Substitutions in a minibinder against Dictyostelium pyrrolidone-carboxylate peptidase

The target was pyrrolidone-carboxylate peptidase from Dictyostelium.

Target sequence: MNKKKIILSGFGTFCGVSDNPSSQLMNEIKTYINGIPNKDELRFEIIDINVIKVSGNGVKDYLNQIETNYLKTSKDDIPILIHFGVSSSETNNRLERYGWNMADFRCDDEDMWKPQNEPIDSNDSSDKYETTLPINDLVEKLSNSNYKVTPSIDPGRFVCNYLYFLSLRLSKFYNTKSLFVHIPLFGVIDKETQLNFIIDLLNSISK

Starting minibinder, 80 residues: EIDPELLAFFEEKFQELYKKLVEKLENGGEVTEEEIEKYIKEIVEEALKELPEFKDKEEINLLKDRMFDFLLMFFQGDFV

A model of the two together, with the target as the first chain:
């Protein structure tokens, strides 16, 4: 069976706070999958997992590593990139439709950088990129499995959007696809539910 | 560029405040700008009691402003 290759990311420590839900999910998902009874039936294989430094440079370094290690060297079987970040205000998982060509950081990132209303790439005429993954179909399927999930068009203008725009831009040069998922705090949707959500999301993407 | 002892103090207090605000939000409460400002002021006052050699140092203001900006951004619905 030729399984779809998936690369996952979450965001790590900021301002000394290390318990970002997205990084916790990244740290646990492989062990969690190994413990489910139907793991051999999954249509995907997670080939890399990364926790990204919460900064513009951390994002660029991460994507440069992905490009070098996976995208430049692959002719077939190009991995899909799935990114996770946390939002305090959300009650649903949000599948982001767009990454926007704008950095407008409301606080310094972890490298003390705070761009204000600046294009992420001033040489790119696009104001945004849209995922080629079928957001509406994914939301419908996952909602029918009783997950709290909705589409979104606004990923903010901080590091999550910074990553998403640049990740989506890779599709101009490689046959890759990207999706950014914003997740609520674990008090809103518990961690085990989120681990199951990831498995069902990745399996649905990997049809 | 920031003294390590001062940084460690602020990170510890910031982590405590962040967890407190997250618990409040998860219990159905609201986190307001005034509340954030009040708690950060208390952290700065405590820092100056514990580390008085940093009185009048720009590092205090940098850490204060960073904590405020982040908490306001995060709890007003922006994303990390």

All structures and effects on binding described here were inferred by computation, and none was measured.

(1) With K55E+R66Q, computed binding went down from the starting design, which remained the current lead. Binder Arg66, in helix 3, had formed a salt bridge with target Glu110, hydrogen-bonded to the Asp109 backbone and rested against Cys15 and Met112. The shorter, neutral glutamine only grazed target Cys15 and Asp108. Loop position 55 made no stable contact with either side chain, so the likelier cause was the uncompensated loss of contacts at this acidic target loop.

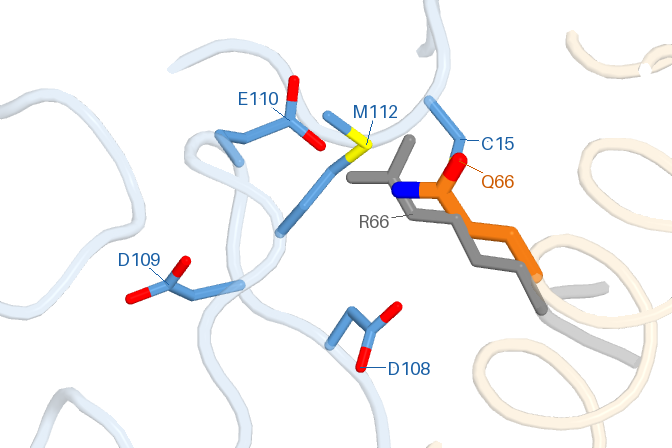
R66Q near target Cys15, Asp109, Glu110 and Met112, with the old side chain gray, the new one orange and target residues blue. Here and below, any dashes link polar atoms that lie close in one sampled model; only those that persist from model to model count as bonds in the text.

(2) K19A+L25I+E26F+R66I was predicted to diminish binding greatly and was discarded. In helix 1 of the current lead, Lys19 brushed target Asp19, Leu25 lay against Ser88, and Glu26 hydrogen-bonded to the Gly187 backbone. The mutant could not be placed reliably on the target, so its contacts were unknown. Isoleucine could not have supplied the polar bonds of binder Arg66, but the loss could not be assigned to any one substitution.

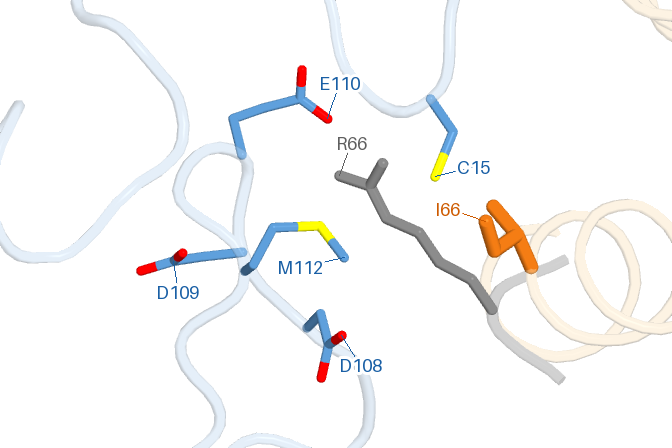
R66I with target Cys15, Asp108, Asp109, Glu110 and Met112.

(3) M73Q+F74L, both in helix 3, left computed binding about level and was not adopted. Binder Gln73 kept the methionine's contacts with target Cys107 and Phe158 and exchanged Arg106 for target Phe14. Binder Leu74 also touched target Phe14, giving up the ring's packing against Val86 and Ser88, while its backbone hydrogen bond to Ser88 survived. Gains and losses elsewhere may have cancelled, and both positions appeared to allow some latitude.

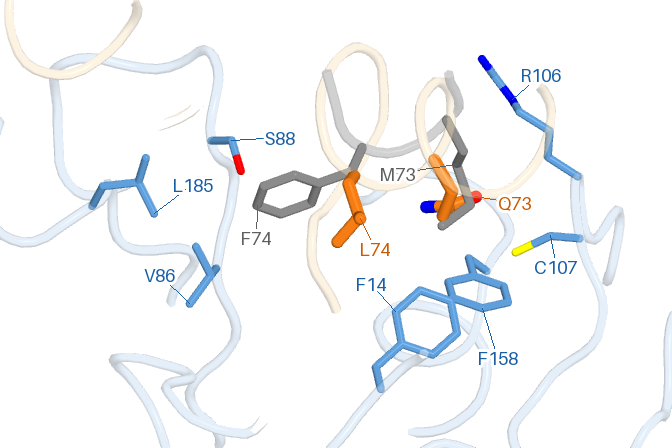
M73Q+F74L among target Phe14, Val86, Ser88, Arg106, Cys107 and Phe158.

(4) For F74L+F79Y, computed binding went down sharply, and the current lead stood. Phe79, in the binder's terminal loop, had nestled among target Ser87, Pro155, Gly156, Cys160 and His182. Tyrosine kept only Pro155 and Gly156, and neighboring binder Val80 lost target Val54. Binder Leu74 retained just its backbone bond to Ser88. Since F74L had been tolerated in mutant 3, albeit with another partner, suspicion fell on the tyrosine, whose added hydroxyl may have fitted the pocket poorly.

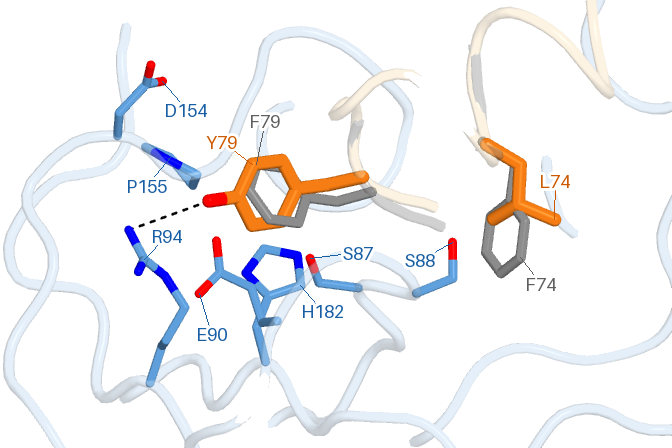
F74L+F79Y with target Ser87, Ser88, Pro155 and His182.

(5) M73Q+F79H lowered computed binding and was set aside. Binder Gln73 preserved the methionine's packing and added hydrogen bonds to the backbones of target Arg106 and Cys107. His79, smaller and more polar than phenylalanine, lost the pocket contacts and merely skimmed target Asp154, while binder Leu25 and Arg66 also shed contacts. Given the earlier tolerance of M73Q, the vacated pocket was the more plausible cause.

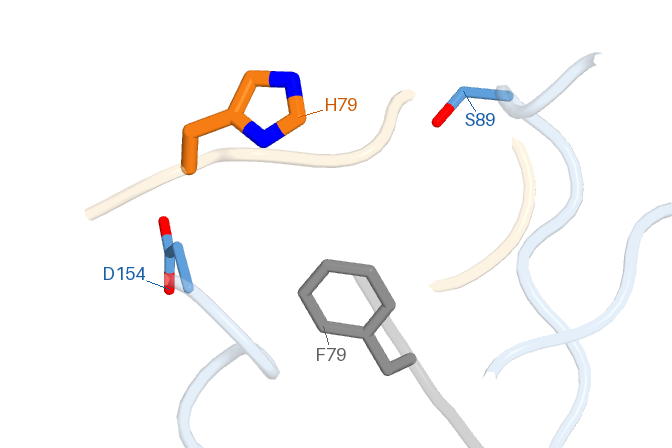
F79H near target Ser89 and Asp154, with the old binder superimposed on the new pose.

(6) L25H+E26L was predicted to boost binding, and this mutant became the current lead. In helix 1, His25 replaced the leucine's packing against target Ser88 with a hydrogen bond to that residue's backbone. Binder Leu26 gave up the glutamate's hydrogen bond to target Gly187 but lay against both Gly187 and Leu185. The pair may have matched the surface better, with a polar group beside exposed backbone and a hydrocarbon beside a leucine, although their contributions were not separated.

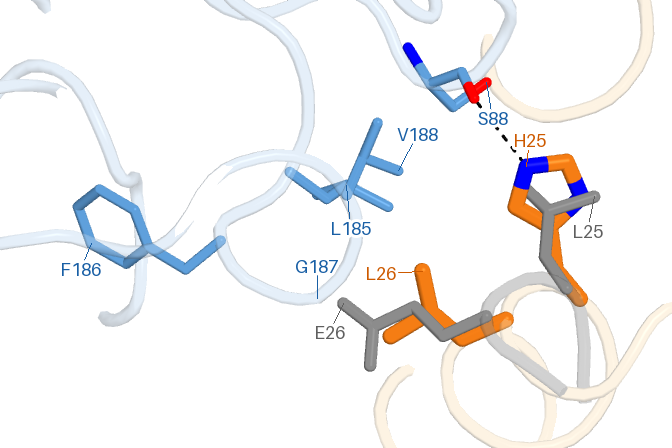
L25H+E26L beside target Ser88, Leu185 and Gly187.

(7) I2F+F14L+D69E+F75W sent computed binding far down and was not kept. In helix 1, binder Phe14 had spanned target Cys15 and Val17, whereas leucine reached only Cys15. In helix 3, Glu69 still touched target Cys107 but lacked the aspartate's salt bridge to Lys114, suggesting that length mattered as well as charge. The new aromatic residues at binder positions 2 and 75 lost even their predecessors' faint contacts with target Met112 and Ser88, respectively. Binder His25 also lost its hydrogen bond, so the damage may have been cumulative.

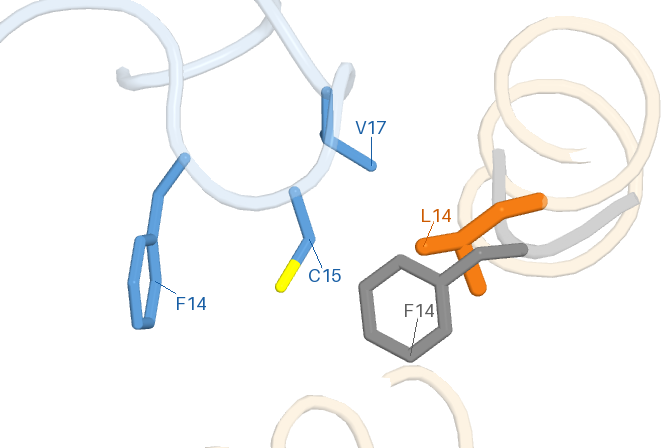
Binder substitution F14L with target Phe14, Cys15 and Val17.

(8) R66G+F70I+F75Y+D78N brought a large fall in predicted binding, leaving the current lead in place. No dependable bound arrangement emerged, so only the former contacts offered clues. Binder Arg66 had gripped the acidic loop, Phe70 had covered target Phe14 and Cys107, Phe75 had grazed Ser88, and Asp78 in the terminal loop had paired with Arg106. Removing those charges and the Phe70 ring could have been costly, as could placing glycine in a helix, but these effects were inseparable.

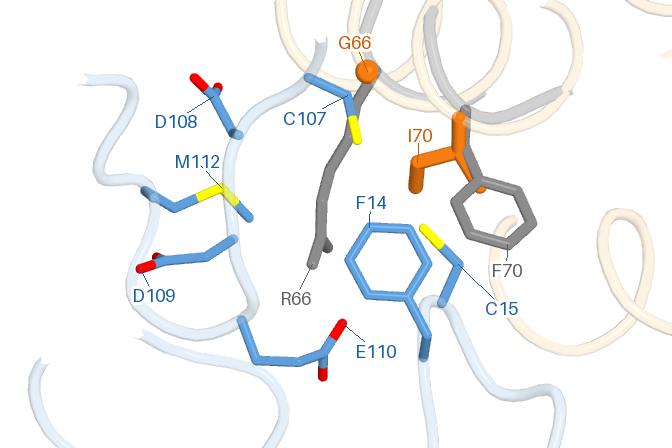
R66G+F70I overlaid on the earlier design's pose, with target Phe14, Cys15, Cys107 and Glu110.

(9) Under R66L+M73A, computed binding went down, and neither substitution was retained. Binder Leu66 touched only target Asp108, lacking the arginine's reach and polar bonds. Ala73 scarcely met target Arg106 and Cys107 and no longer reached Phe158, and the salt bridge from binder Asp69 to target Lys114 disappeared. Shortening both side chains probably loosened helix 3 from the target, with leucine a poor partner for an acidic loop.

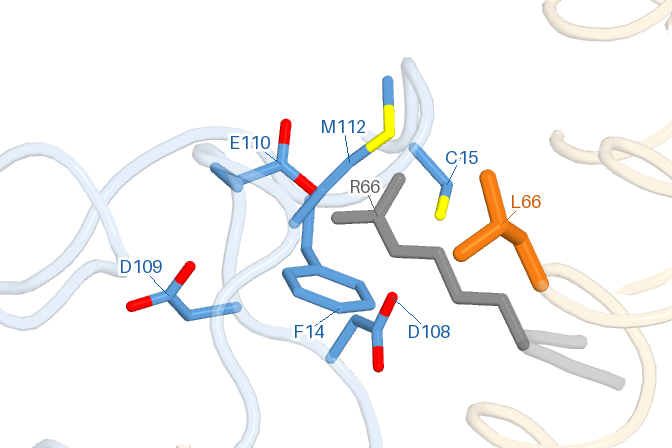
R66L with target Phe14, Cys15, Asp108, Asp109, Glu110 and Met112.

(10) V22P+F79W was predicted to diminish binding and was dropped. The bulkier Trp79 left the pocket around target Pro155 and His182 for target Phe14, Val17, Asn20 and Val86, forming a backbone hydrogen bond with the last. Binder Pro22 lost the valine's light touch on target Leu185, and Leu26 lost Leu185 too. Either the displaced terminal loop or a proline-induced distortion of helix 1 could have accounted for the decline.

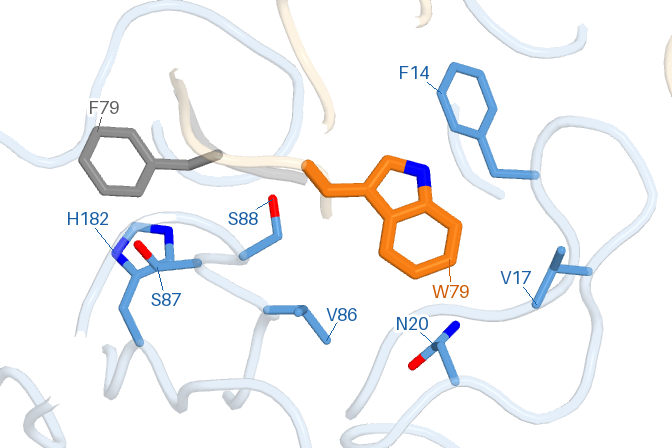
F79W with target Phe14, Val17, Asn20, Val86 and His182.

(11) With R66Q+Q76E+F79K+V80F, computed binding went up, and all four substitutions entered the current lead. Binder Lys79 kept contact with target Pro155 and His182 while adding salt bridges to Glu90 and Glu96 and hydrogen bonds to Ser152 and the Asp154 backbone. Its slender chain and charged tip apparently suited the pocket, despite the like charge of target Arg94 nearby. Binder Phe80 preserved the valine's backbone bond to target Val86 and added packing against target Phe14, Val54, Val86 and Phe158. Glu76, in helix 3, turned a marginal contact with target Arg106 into a salt bridge. Binder Gln66 forfeited the Glu110 salt bridge but, unlike in mutant 1, stayed seated and hydrogen-bonded to the target Asp108 and Asp109 backbones. Its effect may therefore have depended on context, and the gain belonged to the set as a whole.

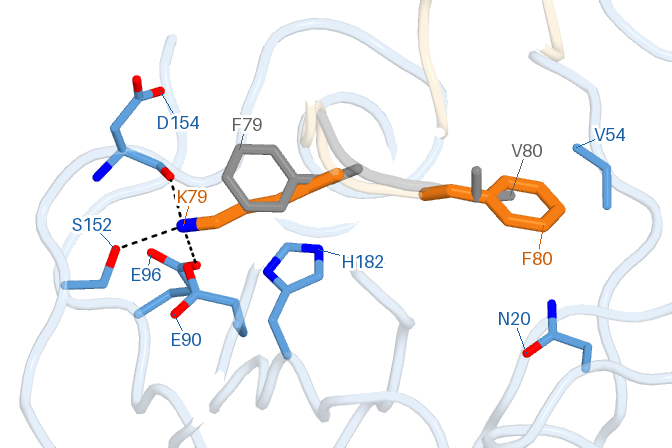
F79K+V80F among target Val54, Glu90, Glu96, Ser152, Asp154 and His182.

(12) F14Q+H25D+K79E+F80V cut computed binding severely and was rejected. Binder Glu79 still lay against target Pro155 and His182 but lost the lysine's polar bonds, plausibly being repelled by Glu90 and Glu96. Val80 kept its backbone bond but packed only against target Phe14, while binder Gln14 lost target Cys15 and Val17. The binder shifted, with Asp25 engaging target Leu185, Phe186 and Gly187 instead of Ser88. Charge reversal and the loss of aromatic packing probably both contributed.

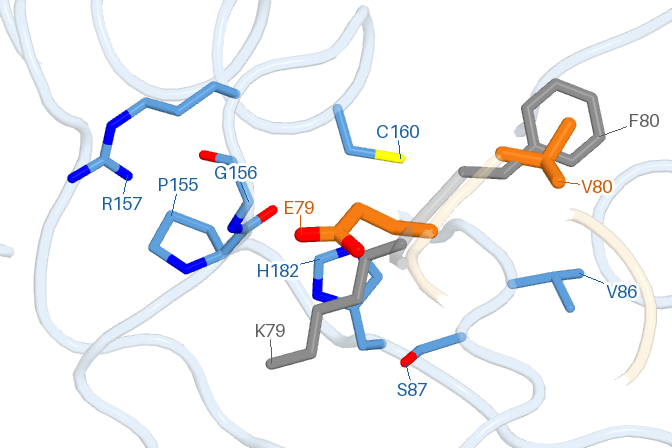
K79E+F80V with target Val86, Ser87, Pro155 and His182.

(13) M73A+D78E made little difference to computed binding, so the current lead was kept. Binder Ala73 held target Cys107 but lost Arg106 and Phe158. Glu78 rested against those same two residues, though without the aspartate's salt bridge to Arg106. The longer acid may have covered for the missing methionine, or Met73 may simply have been dispensable, which would implicate R66L in the decline of mutant 9.

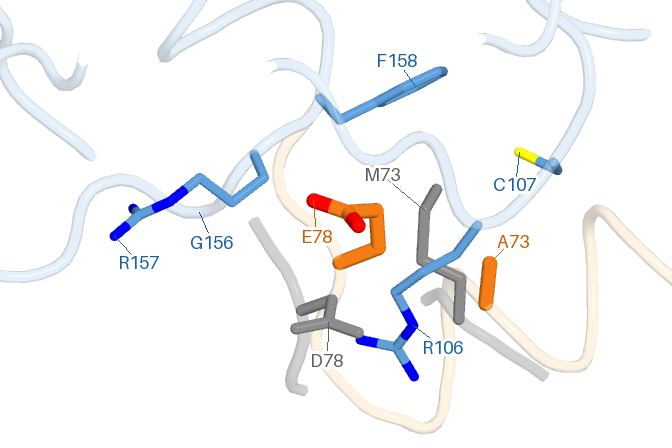
M73A+D78E near target Arg106, Cys107 and Phe158.

(14) L7K+L62R raised computed binding and was carried into the current lead. In helix 1, Leu7 had made no lasting contact, whereas lysine formed a salt bridge with target Glu110. In helix 3, Arg62 kept the leucine's packing against target Met112, hydrogen-bonded to its backbone and paired with Asp108. Long, positive side chains seemed to complement the acidic loop, although neither was tested alone. Binder Glu11 now also lay near the like-charged target Glu110.

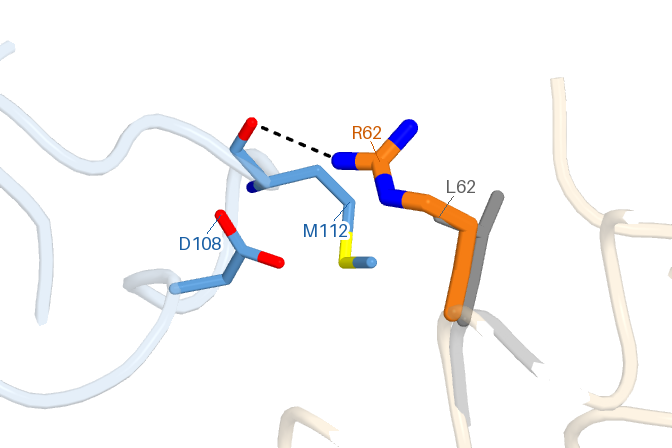
L62R beside target Asp108 and Met112.

(15) After E11N+M67H, computed binding was essentially unchanged, and the pair was not taken up. In helix 1, Asn11 kept the contacts with target Cys15 and Gly16 while removing the negative charge near Glu110. In helix 3, His67 touched target Cys15 as methionine had. The contacts did not explain why relieving the apparent repulsion brought no benefit.

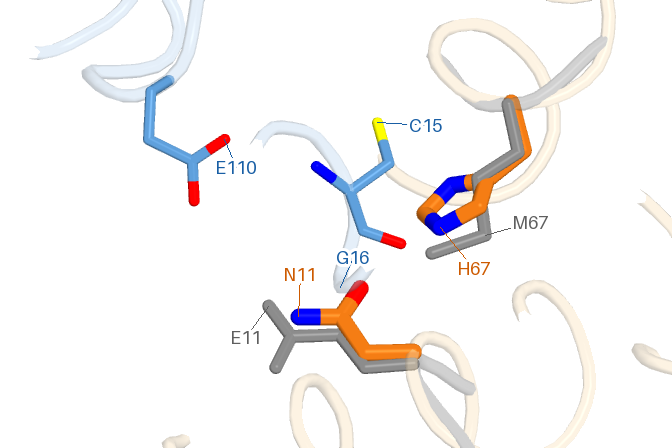
E11N+M67H with target Cys15, Gly16 and Glu110.

The best design overall was mutant 14, which carried L7K+L25H+E26L+L62R+R66Q+Q76E+F79K+V80F. Its predicted binding was far better than that of the starting design, and its interface was modelled with confidence.

Final sequence: EIDPELKAFFEEKFQELYKKLVEKHLNGGEVTEEEIEKYIKEIVEEALKELPEFKDKEEINRLKDQMFDFLLMFFEGDKF

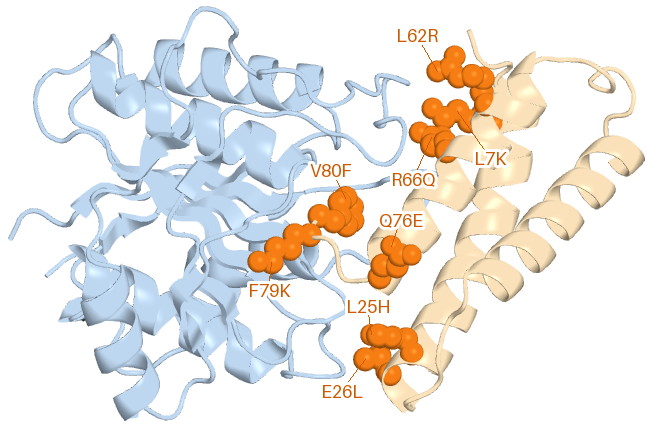
The final complex, with the target pale blue, the binder pale orange and side chains that differ from the start as orange spheres.

Taken together, the predictions favored a binder that matched the target's local charges around a set of aromatic contacts, although every preference was inferred from combined substitutions. In the terminal loop, they favored lysine at position 79, reaching target Glu90 and Glu96, and phenylalanine at 80, against the hydrophobic patch around Val54 and Val86. Basic residues at binder positions 7 and 62 suited target Glu110 and Asp108, with a hydrogen-bonding residue at 66, either arginine or, in the later context, glutamine. Binder Glu76 and Asp78 met target Arg106, and Asp69 met Lys114. Binder Phe14, Tyr18 and Phe70 supplied aromatic packing, while His25 and Leu26 gave target Ser88 a polar partner and Leu185 a nonpolar one. Binder positions 11, 67, 73, 74 and 78 tolerated change in some combinations. The predictions disfavored mutants with tyrosine, histidine, tryptophan or glutamate at 79, leucine, isoleucine or glycine at 66, proline within helix 1, or a smaller, nonaromatic side chain at binder position 14 or 70.